The target was the plasmid stabilization protein from Streptomyces, possibly a single domain of it.

Target sequence: MTYGIVWEQTAVYAAARHLADDPAGLRQLLSAVDLLSGEPCPQGAAVFGSGLCRIHVGRYRVLYTLARDPGAVVILHVGRLG

Starting antibody Fv, numbered sequentially along each chain: VH: QVQLQESGPGLVKPSETLSLTCTVSGFSDKNSWSHWVRQAPGKGLEWLGVITFLGITSYNTPFTSRLTISVDTSKNQFSLKLSSVTAADTAVYYCARDDANSNYHWGQGTLVTVSS VL: EIVLTQSPDFQSVTPKEKVTITCRASQSVDSELHWYQQKPDQSPKLLIKHASTLYSGIPSRFSGSGSGTDFTLTINSLEAEDAATYYCQQTGHSPYTFGQGTKLEIK

Backbone model:
Amino acid sequence: MTYGIVWEQTAVYAAARHLADDPAGLRQLLSAVDLLSGEPCPQGAAVFGSGLCRIHVGRYRVLYTLARDPGAVVILHVGRLG
Amino acid sequence: QVQLQESGPGLVKPSETLSLTCTVSGFSDKNSWSHWVRQAPGKGLEWLGVITFLGITSYNTPFTSRLTISVDTSKNQFSLKLSSVTAADTAVYYCARDDANSNYHWGQGTLVTVSS
Amino acid sequence: EIVLTQSPDFQSVTPKEKVTITCRASQSVDSELHWYQQKPDQSPKLLIKHASTLYSGIPSRFSGSGSGTDFTLTINSLEAEDAATYYCQQTGHSPYTFGQGTKLEIK
């Protein structure tokens, strides 16, 4: 089953901040998020109550949730460690 | 077999806008980033900018006020507009795309001459 | 902006000899350094990605090494078809930048 990937605008802005100083890290981040379309709970994902999920990609954390009708991965936040 | 083809006018008058389109044919990774690079005659390569598949852009510093890169996913195209051109903008313009597996694809290049 | 300085600018080389081209970055780019070959009237051709990974279809006589600020492209046994201009490119920071190029000719 393939989920659509939907980015909230604030998450897009948070990701965009890293293009200047870490384009390679941003590339890894965007690629890992795309893989959620086929596996929304990959190995290493944290799942919290209320359906909130988190993955780590290098020094980034991505918070997302799974929506129904249609099934989608909704990207809520991107943070960087350090 | 991804192929990229630049198209647009080969001659542009000073002070006008240089406008090029890159058409992507064959299978291409939807997560690829789209770049423009140029090379003035007898000179080295100069990266102009990039647009990601989320629409995030970054432009080389001298071009931030004059350059716009955009994408039309329905036509499998991305574009370059460079305003207020001078003779210094005469170059071969290349489009390029790189995918998540670091496979790079370059167009053949198109010469754009800025002249009266 | 990261400046990449290649050395030498130009080299004339006998076939079958080893060629070394260096690229120095003004700041660390980790391993985000790539090598291209360009022949006259052609698009650049990727040789080495991420400092040391040989790109698909590229002959094994090409190799790359280094990390941080100092990088080397090596052609172990030069062939006539290797006459070209070589560029390094960094993608560790935006804007992406290229070195000024190294032109190789065959004696």

All structures were computed, and changes in binding reflect a model's assessment of each predicted interface rather than measurements.

Round 1 combined heavy D98Y with light G92D/Y96I. Heavy D98 had formed a salt bridge with target R27, light Y96 had rested against target P23, and light G92 had grazed target D21, D22 and P23. Predicted binding was far weaker, and the starting design remained the template, the best design so far. The variant could not be placed reliably on the target. Losing both a charge pair and an aromatic contact was a plausible cause, although the three mutations could not be separated.

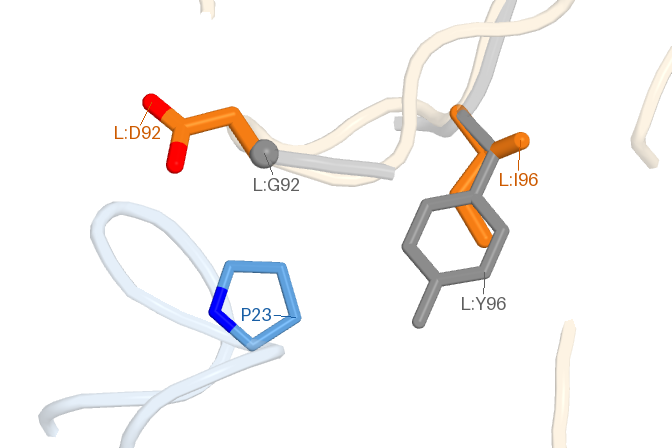
Light G92D/Y96I near target P23, overlaid on the template's pose, with old side chains in gray, new ones in orange and target residues in blue. In every panel, a dashed line is a polar contact in that particular model; the text counts only contacts that most of the models share.

Round 2 introduced heavy H35F/S58I and light H93F. Heavy H35 had made no consistent contact, heavy S58 had lain against target L19, and light H93 had brushed target A20, D21 and P23. The variant was a poorer predicted binder and was dropped. Heavy I58 reached target L19 and A20, light F93 met target D21, and heavy F35 still had no regular partner. Meanwhile, heavy I56 lost its contact with target L19. The added nonpolar bulk may have disturbed existing packing, but no single mutation could be blamed.

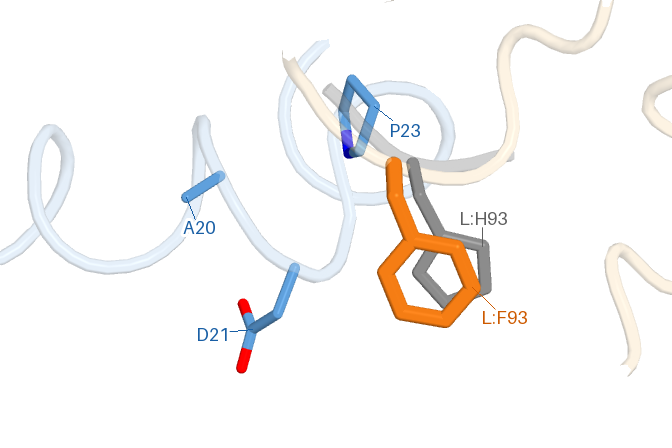
Light H93F beside target A20, D21 and P23.

Round 3 tested heavy W33V/L54Y with light G92W. Heavy W33 had packed against target L19, L26, R27 and L30, and heavy L54 against target W7, while light G92 had lain at the edge of target D21, D22 and P23. The result was a much poorer predicted binder, so the template was kept. No dependable binding geometry emerged. Valine probably could not cover the largely nonpolar helical surface spanned by tryptophan, though the two enlarged side chains may also have interfered.

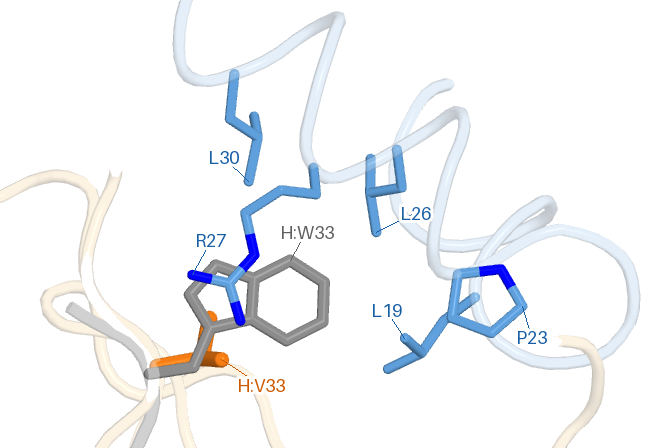
Heavy W33V overlaid on the template's pose, with target L19, P23, L26, R27 and L30.

Round 4 made the single mutation light T91V in CDR-L3, where the threonine had only skimmed target P23 and A24. Predicted binding was weaker, and the mutation was discarded. The valine remained marginally in touch with target P23. Heavy A100 gained contact with target R27, but heavy W33 lost target L30 and heavy I56 lost target V12. Because valine resembles threonine in size, replacing the hydroxyl with a methyl may have acted indirectly, shifting how the heavy chain sat.

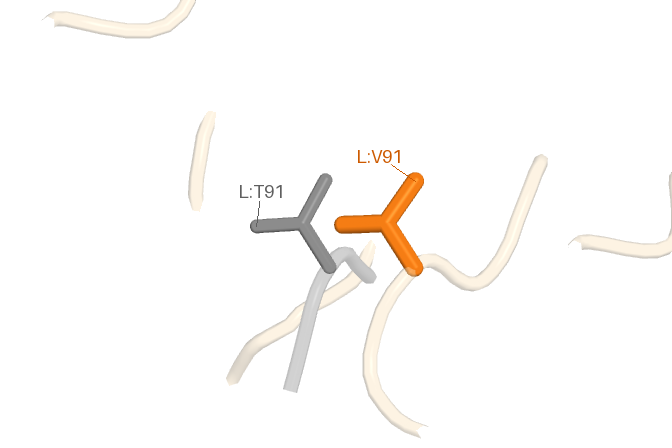
Light T91V, with no target residue near enough to be shown.

In round 5, heavy L54N replaced the CDR-H2 leucine that had leaned on W7, a strand residue of the target. This gave a poorer predicted binder and was not retained. The asparagine lay against target L30 instead, as did heavy T52, while heavy I56 lost target V12 and L19. A polar amide was probably a worse partner than leucine for the indole ring, allowing the loop to settle differently.

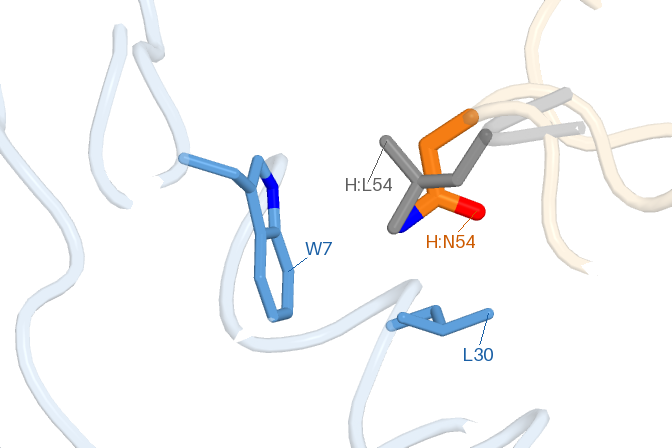
Heavy L54N with target W7 and L30.

Round 6 examined light T91M, again replacing the threonine that had skimmed target P23 and A24. Binding was predicted to be weaker, and the template stood. Methionine made only glancing contact with target P23 and R27. Heavy K30 came to rest on target D34 and light Y96 gained a hydrogen bond to the backbone of target L19, but heavy N31 lost its hydrogen bond to target D34. Both nonpolar replacements at light 91 thus altered contacts elsewhere, suggesting that threonine helped position the surrounding loops.

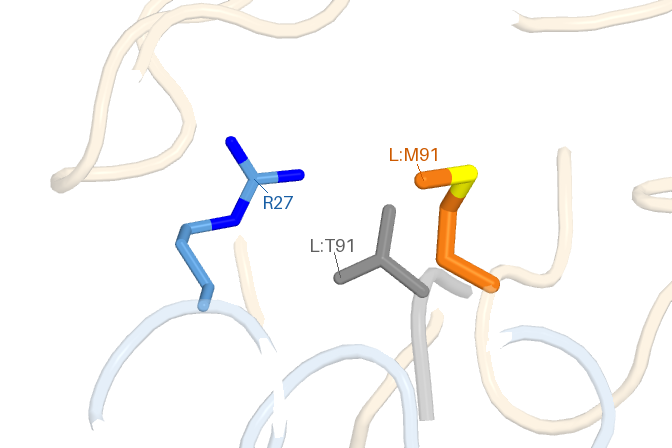
Light T91M near target R27.

Round 7 introduced light Y96H alone, changing the tyrosine that had packed against target P23. Predicted binding became much weaker, and the tyrosine was kept. The model found no reliable arrangement for the complex. Aromatic rings pair well with proline, and the smaller, more polar histidine may have failed to supply that surface or to support the neighboring loops. This sensitivity also made light Y96I a plausible contributor in round 1.

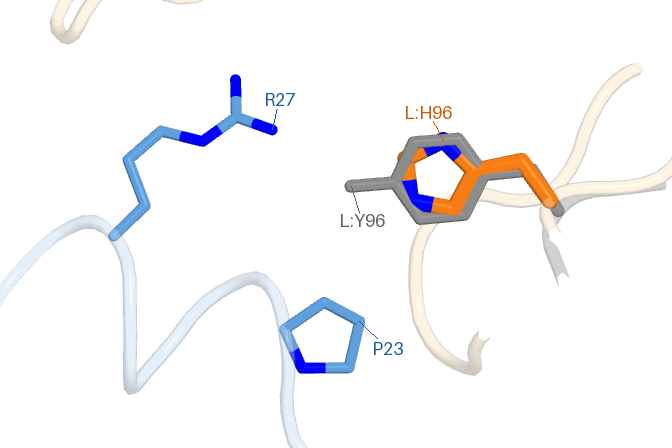
Light Y96H with target P23 and R27.

Round 8 tested heavy I56L in CDR-H2. The isoleucine had spanned target V12, A16 and L19 along one face of a helix. The leucine variant was a poorer predicted binder and was set aside. Of those contacts, only the one with target A16 survived. Since the two side chains match in size and are similarly hydrophobic, their different branching probably determined the fit.

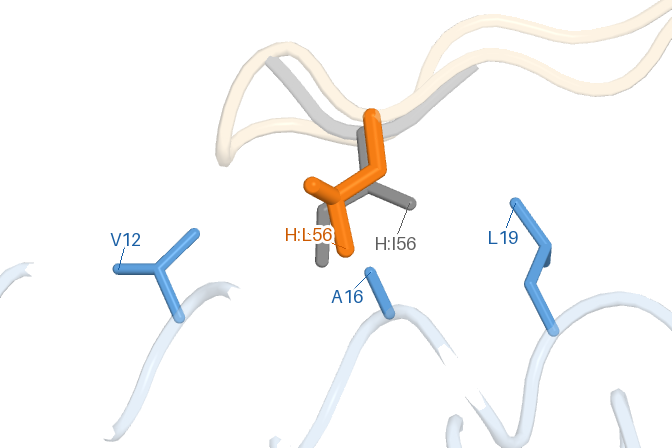
Heavy I56L against target V12, A16 and L19.

Round 9 made light H93K, at the CDR-L3 histidine that had brushed target A20, D21 and P23. Predicted binding was stronger, and this variant became the template. The lysine donated a hydrogen bond to the backbone of target D21. Its long, flexible side chain apparently turned a loose approach into a defined polar contact, and its positive charge may have suited the acidic target pair D21 and D22.

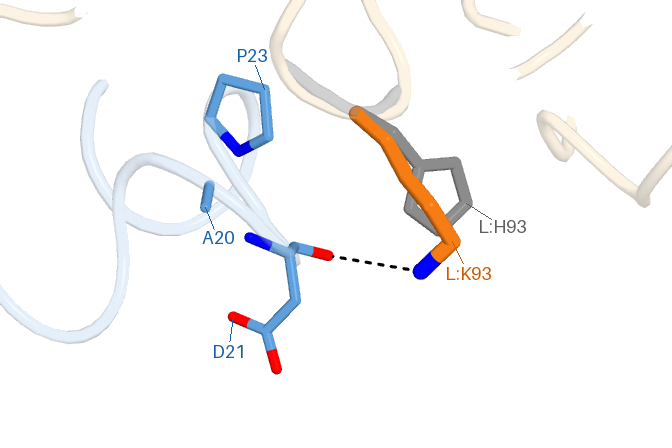
Light H93K beside target A20, D21 and P23.

Round 10 combined heavy N31Y with light T91V/G92Y. Heavy N31 had packed against and hydrogen-bonded to target D34. Light T91 had only grazed target P23, and light G92 target D21, D22 and P23. Relative to the new template, this was a far poorer predicted binder, and it was rejected. Its position on the target was too uncertain to assign contacts. Light T91V had already been unfavorable alone, and the two tyrosines may have added crowding.

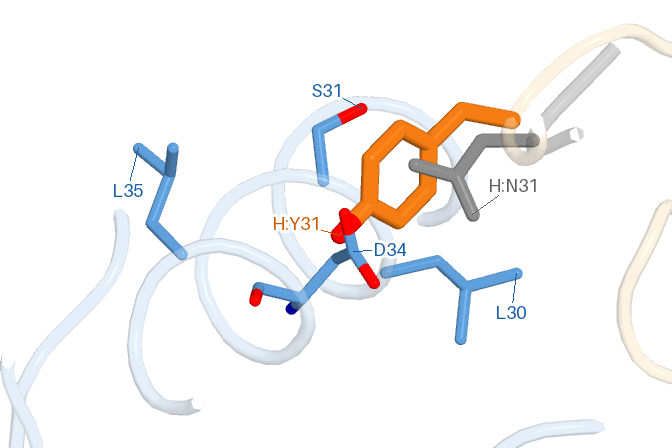
Heavy N31Y overlaid on the template's pose, with target L30, S31, D34 and L35.

Round 11 introduced heavy W33D/D98E and light G92H. Heavy W33 had covered target L19, L26, R27 and L30, and heavy D98 had held target R27 through a salt bridge and a backbone hydrogen bond. Light G92 had bordered target D21, D22 and P23. Predicted binding fell sharply, leaving the template in place. No trustworthy complex was obtained. Putting a carboxylate against the target's leucines was probably costly, and the effect of lengthening the acid at heavy 98 could not be judged separately.

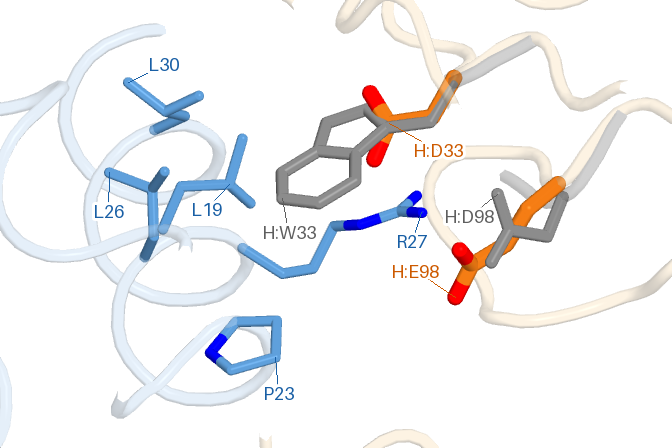
Heavy W33D/D98E overlaid on the template's pose, with target L19, P23, L26, R27 and L30.

Round 12 paired heavy N31V with light G92D/S94I. Heavy N31 had touched and hydrogen-bonded to target D34, and light G92 had grazed target D21, D22 and P23. Light S94 had packed against target A20, with a hydrogen bond between their backbones. Predicted binding was essentially unchanged, and the mutations were not adopted. Heavy V31 still touched target D34 without the hydrogen bond, and light D92 stayed peripheral. Light I94 kept the backbone bond and spread across target L19, A20 and P23. However, heavy I56 and S58 lost target L19, and heavy L54 lost a contact it had made with target L30 in the template. These gains and losses may have offset each other.

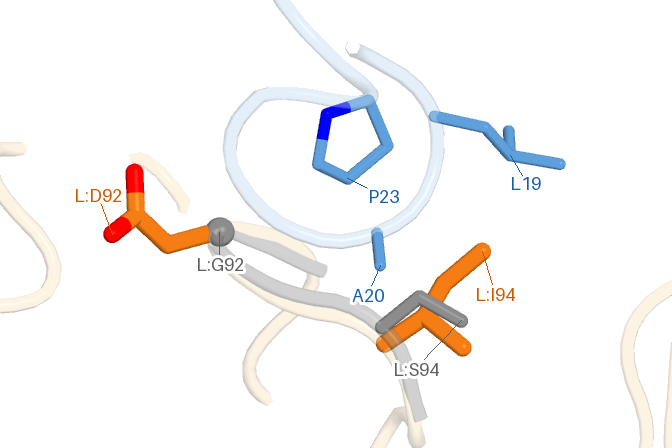
Light G92D/S94I with target L19, A20 and P23.

Round 13 tested heavy W33L/F53Y/T57N. Heavy W33 had lain across target L19, L26, R27 and L30, heavy F53 had met target L30, and heavy T57 had scarcely reached target L19. A much poorer predicted binder resulted, and the template was retained. The model could not settle on a binding mode. Leucine preserved the hydrophobic character of heavy 33, so the broad ring itself may have mattered, although the two CDR-H2 mutations confounded that reading.

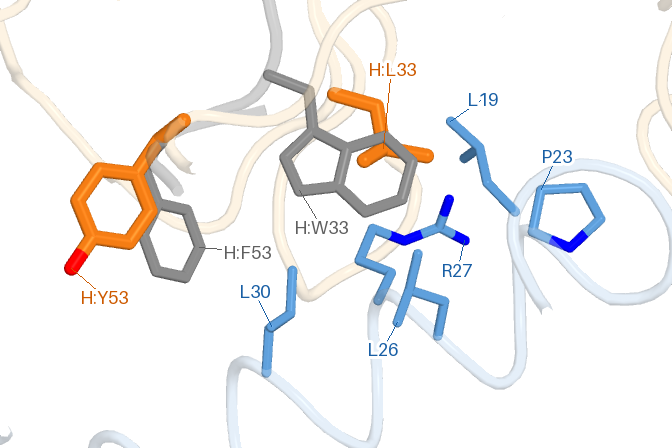
Heavy W33L/F53Y with target L19, P23, L26, R27 and L30.

Round 14 combined heavy W33I/D98L with light S94M. Heavy W33 had contacted target L19, L26, R27 and L30, heavy D98 had made its salt bridge and backbone hydrogen bond with target R27, and light S94 had joined target A20 through packing and a backbone bond. Predicted binding was far weaker, and none of the mutations was carried forward. New contacts could not be assigned with confidence. The likeliest explanation was the simultaneous removal of the ring and the charge that had both engaged target R27.

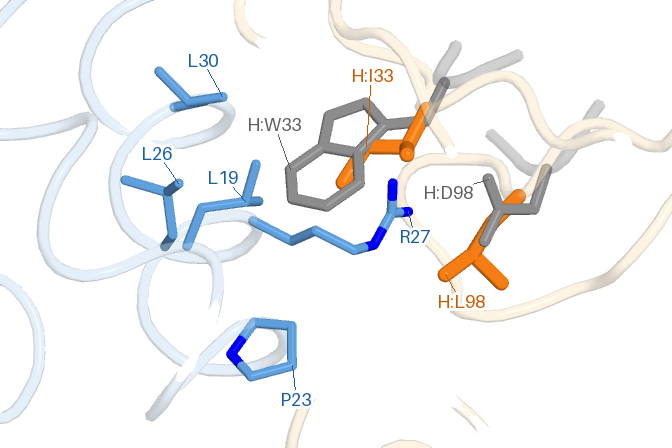
Heavy W33I/D98L with target L19, P23, L26, R27 and L30.

Round 15 introduced heavy K30R/N31V/I56M. Heavy K30 had lacked a stable target partner, heavy N31 had touched and hydrogen-bonded to target D34, and heavy I56 had packed along target V12, A16 and L19. The variant was a better predicted binder and replaced the template. Heavy R30 lay against target D34, formed a salt bridge with it and hydrogen-bonded to target S37, while heavy V31 kept a packing contact with target D34. Heavy M56 bridged two helices by touching target A15, A16 and L30, and heavy L54 lost target L30. The new charge pair and the reach of methionine could each have helped, but none of the three mutations was tested alone.

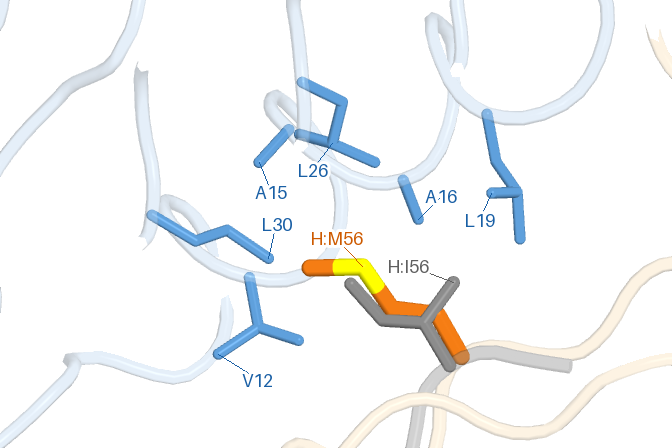
Heavy I56M among target V12, A15, A16, L19, L26 and L30.

Round 16 made heavy A100S in CDR-H3, where the alanine had lightly touched target R27 and S31. Predicted binding stayed about the same, and the template kept its alanine. Serine made the same faint contacts, suggesting that its hydroxyl found no useful partner.

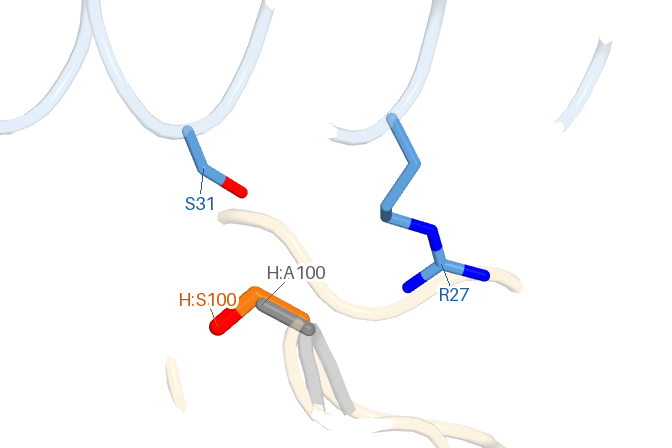
Heavy A100S near target R27 and S31.

The best design overall came from round 15 and carried heavy K30R/N31V/I56M with light H93K. Its predicted binding was far stronger than that of the starting design, and its interface was modelled with confidence.

Final design: VH: QVQLQESGPGLVKPSETLSLTCTVSGFSDRVSWSHWVRQAPGKGLEWLGVITFLGMTSYNTPFTSRLTISVDTSKNQFSLKLSSVTAADTAVYYCARDDANSNYHWGQGTLVTVSS VL: EIVLTQSPDFQSVTPKEKVTITCRASQSVDSELHWYQQKPDQSPKLLIKHASTLYSGIPSRFSGSGSGTDFTLTINSLEAEDAATYYCQQTGKSPYTFGQGTKLEIK

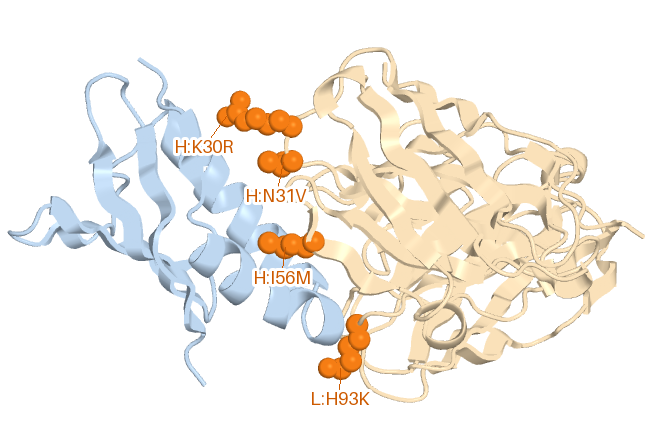
The whole final complex, with the target in pale blue, the binder in pale orange and side chains that differ from the start as orange spheres.

Taken together, the predictions favored a binder that covered the target's nonpolar helical face and paired with the charges around it. At the center, the broad aromatic ring of heavy W33 lay over target L19, P23, L26, R27 and L30, with the acidic heavy D98 and the backbone of heavy D99 engaging target R27. Every variant that changed heavy W33 or D98 fared far worse, although always in combination with other mutations. The preference for tyrosine at light 96, against target P23, was supported by a single mutation. Hydrophobic side chains in CDR-H2 completed the patch, with heavy F53 on target L30, heavy L54 on target W7 and heavy M56 between the helices.

At the rim, the predictions favored long basic side chains: lysine at light 93 by the backbone of target D21 and, as part of a combined change, arginine at heavy 30 by target D34 and S37. Light 94 supplied a backbone hydrogen bond to target A20 as either serine or isoleucine. The changes to avoid, by the same predictions, were smaller residues at heavy 33 or light 96, loss of the acid at heavy 98, a polar asparagine at heavy 54, leucine at heavy 56, and nonpolar replacements for light T91. Bulky rings at light 92 also appeared only in much poorer predicted binders, though their own share of the effect was never isolated.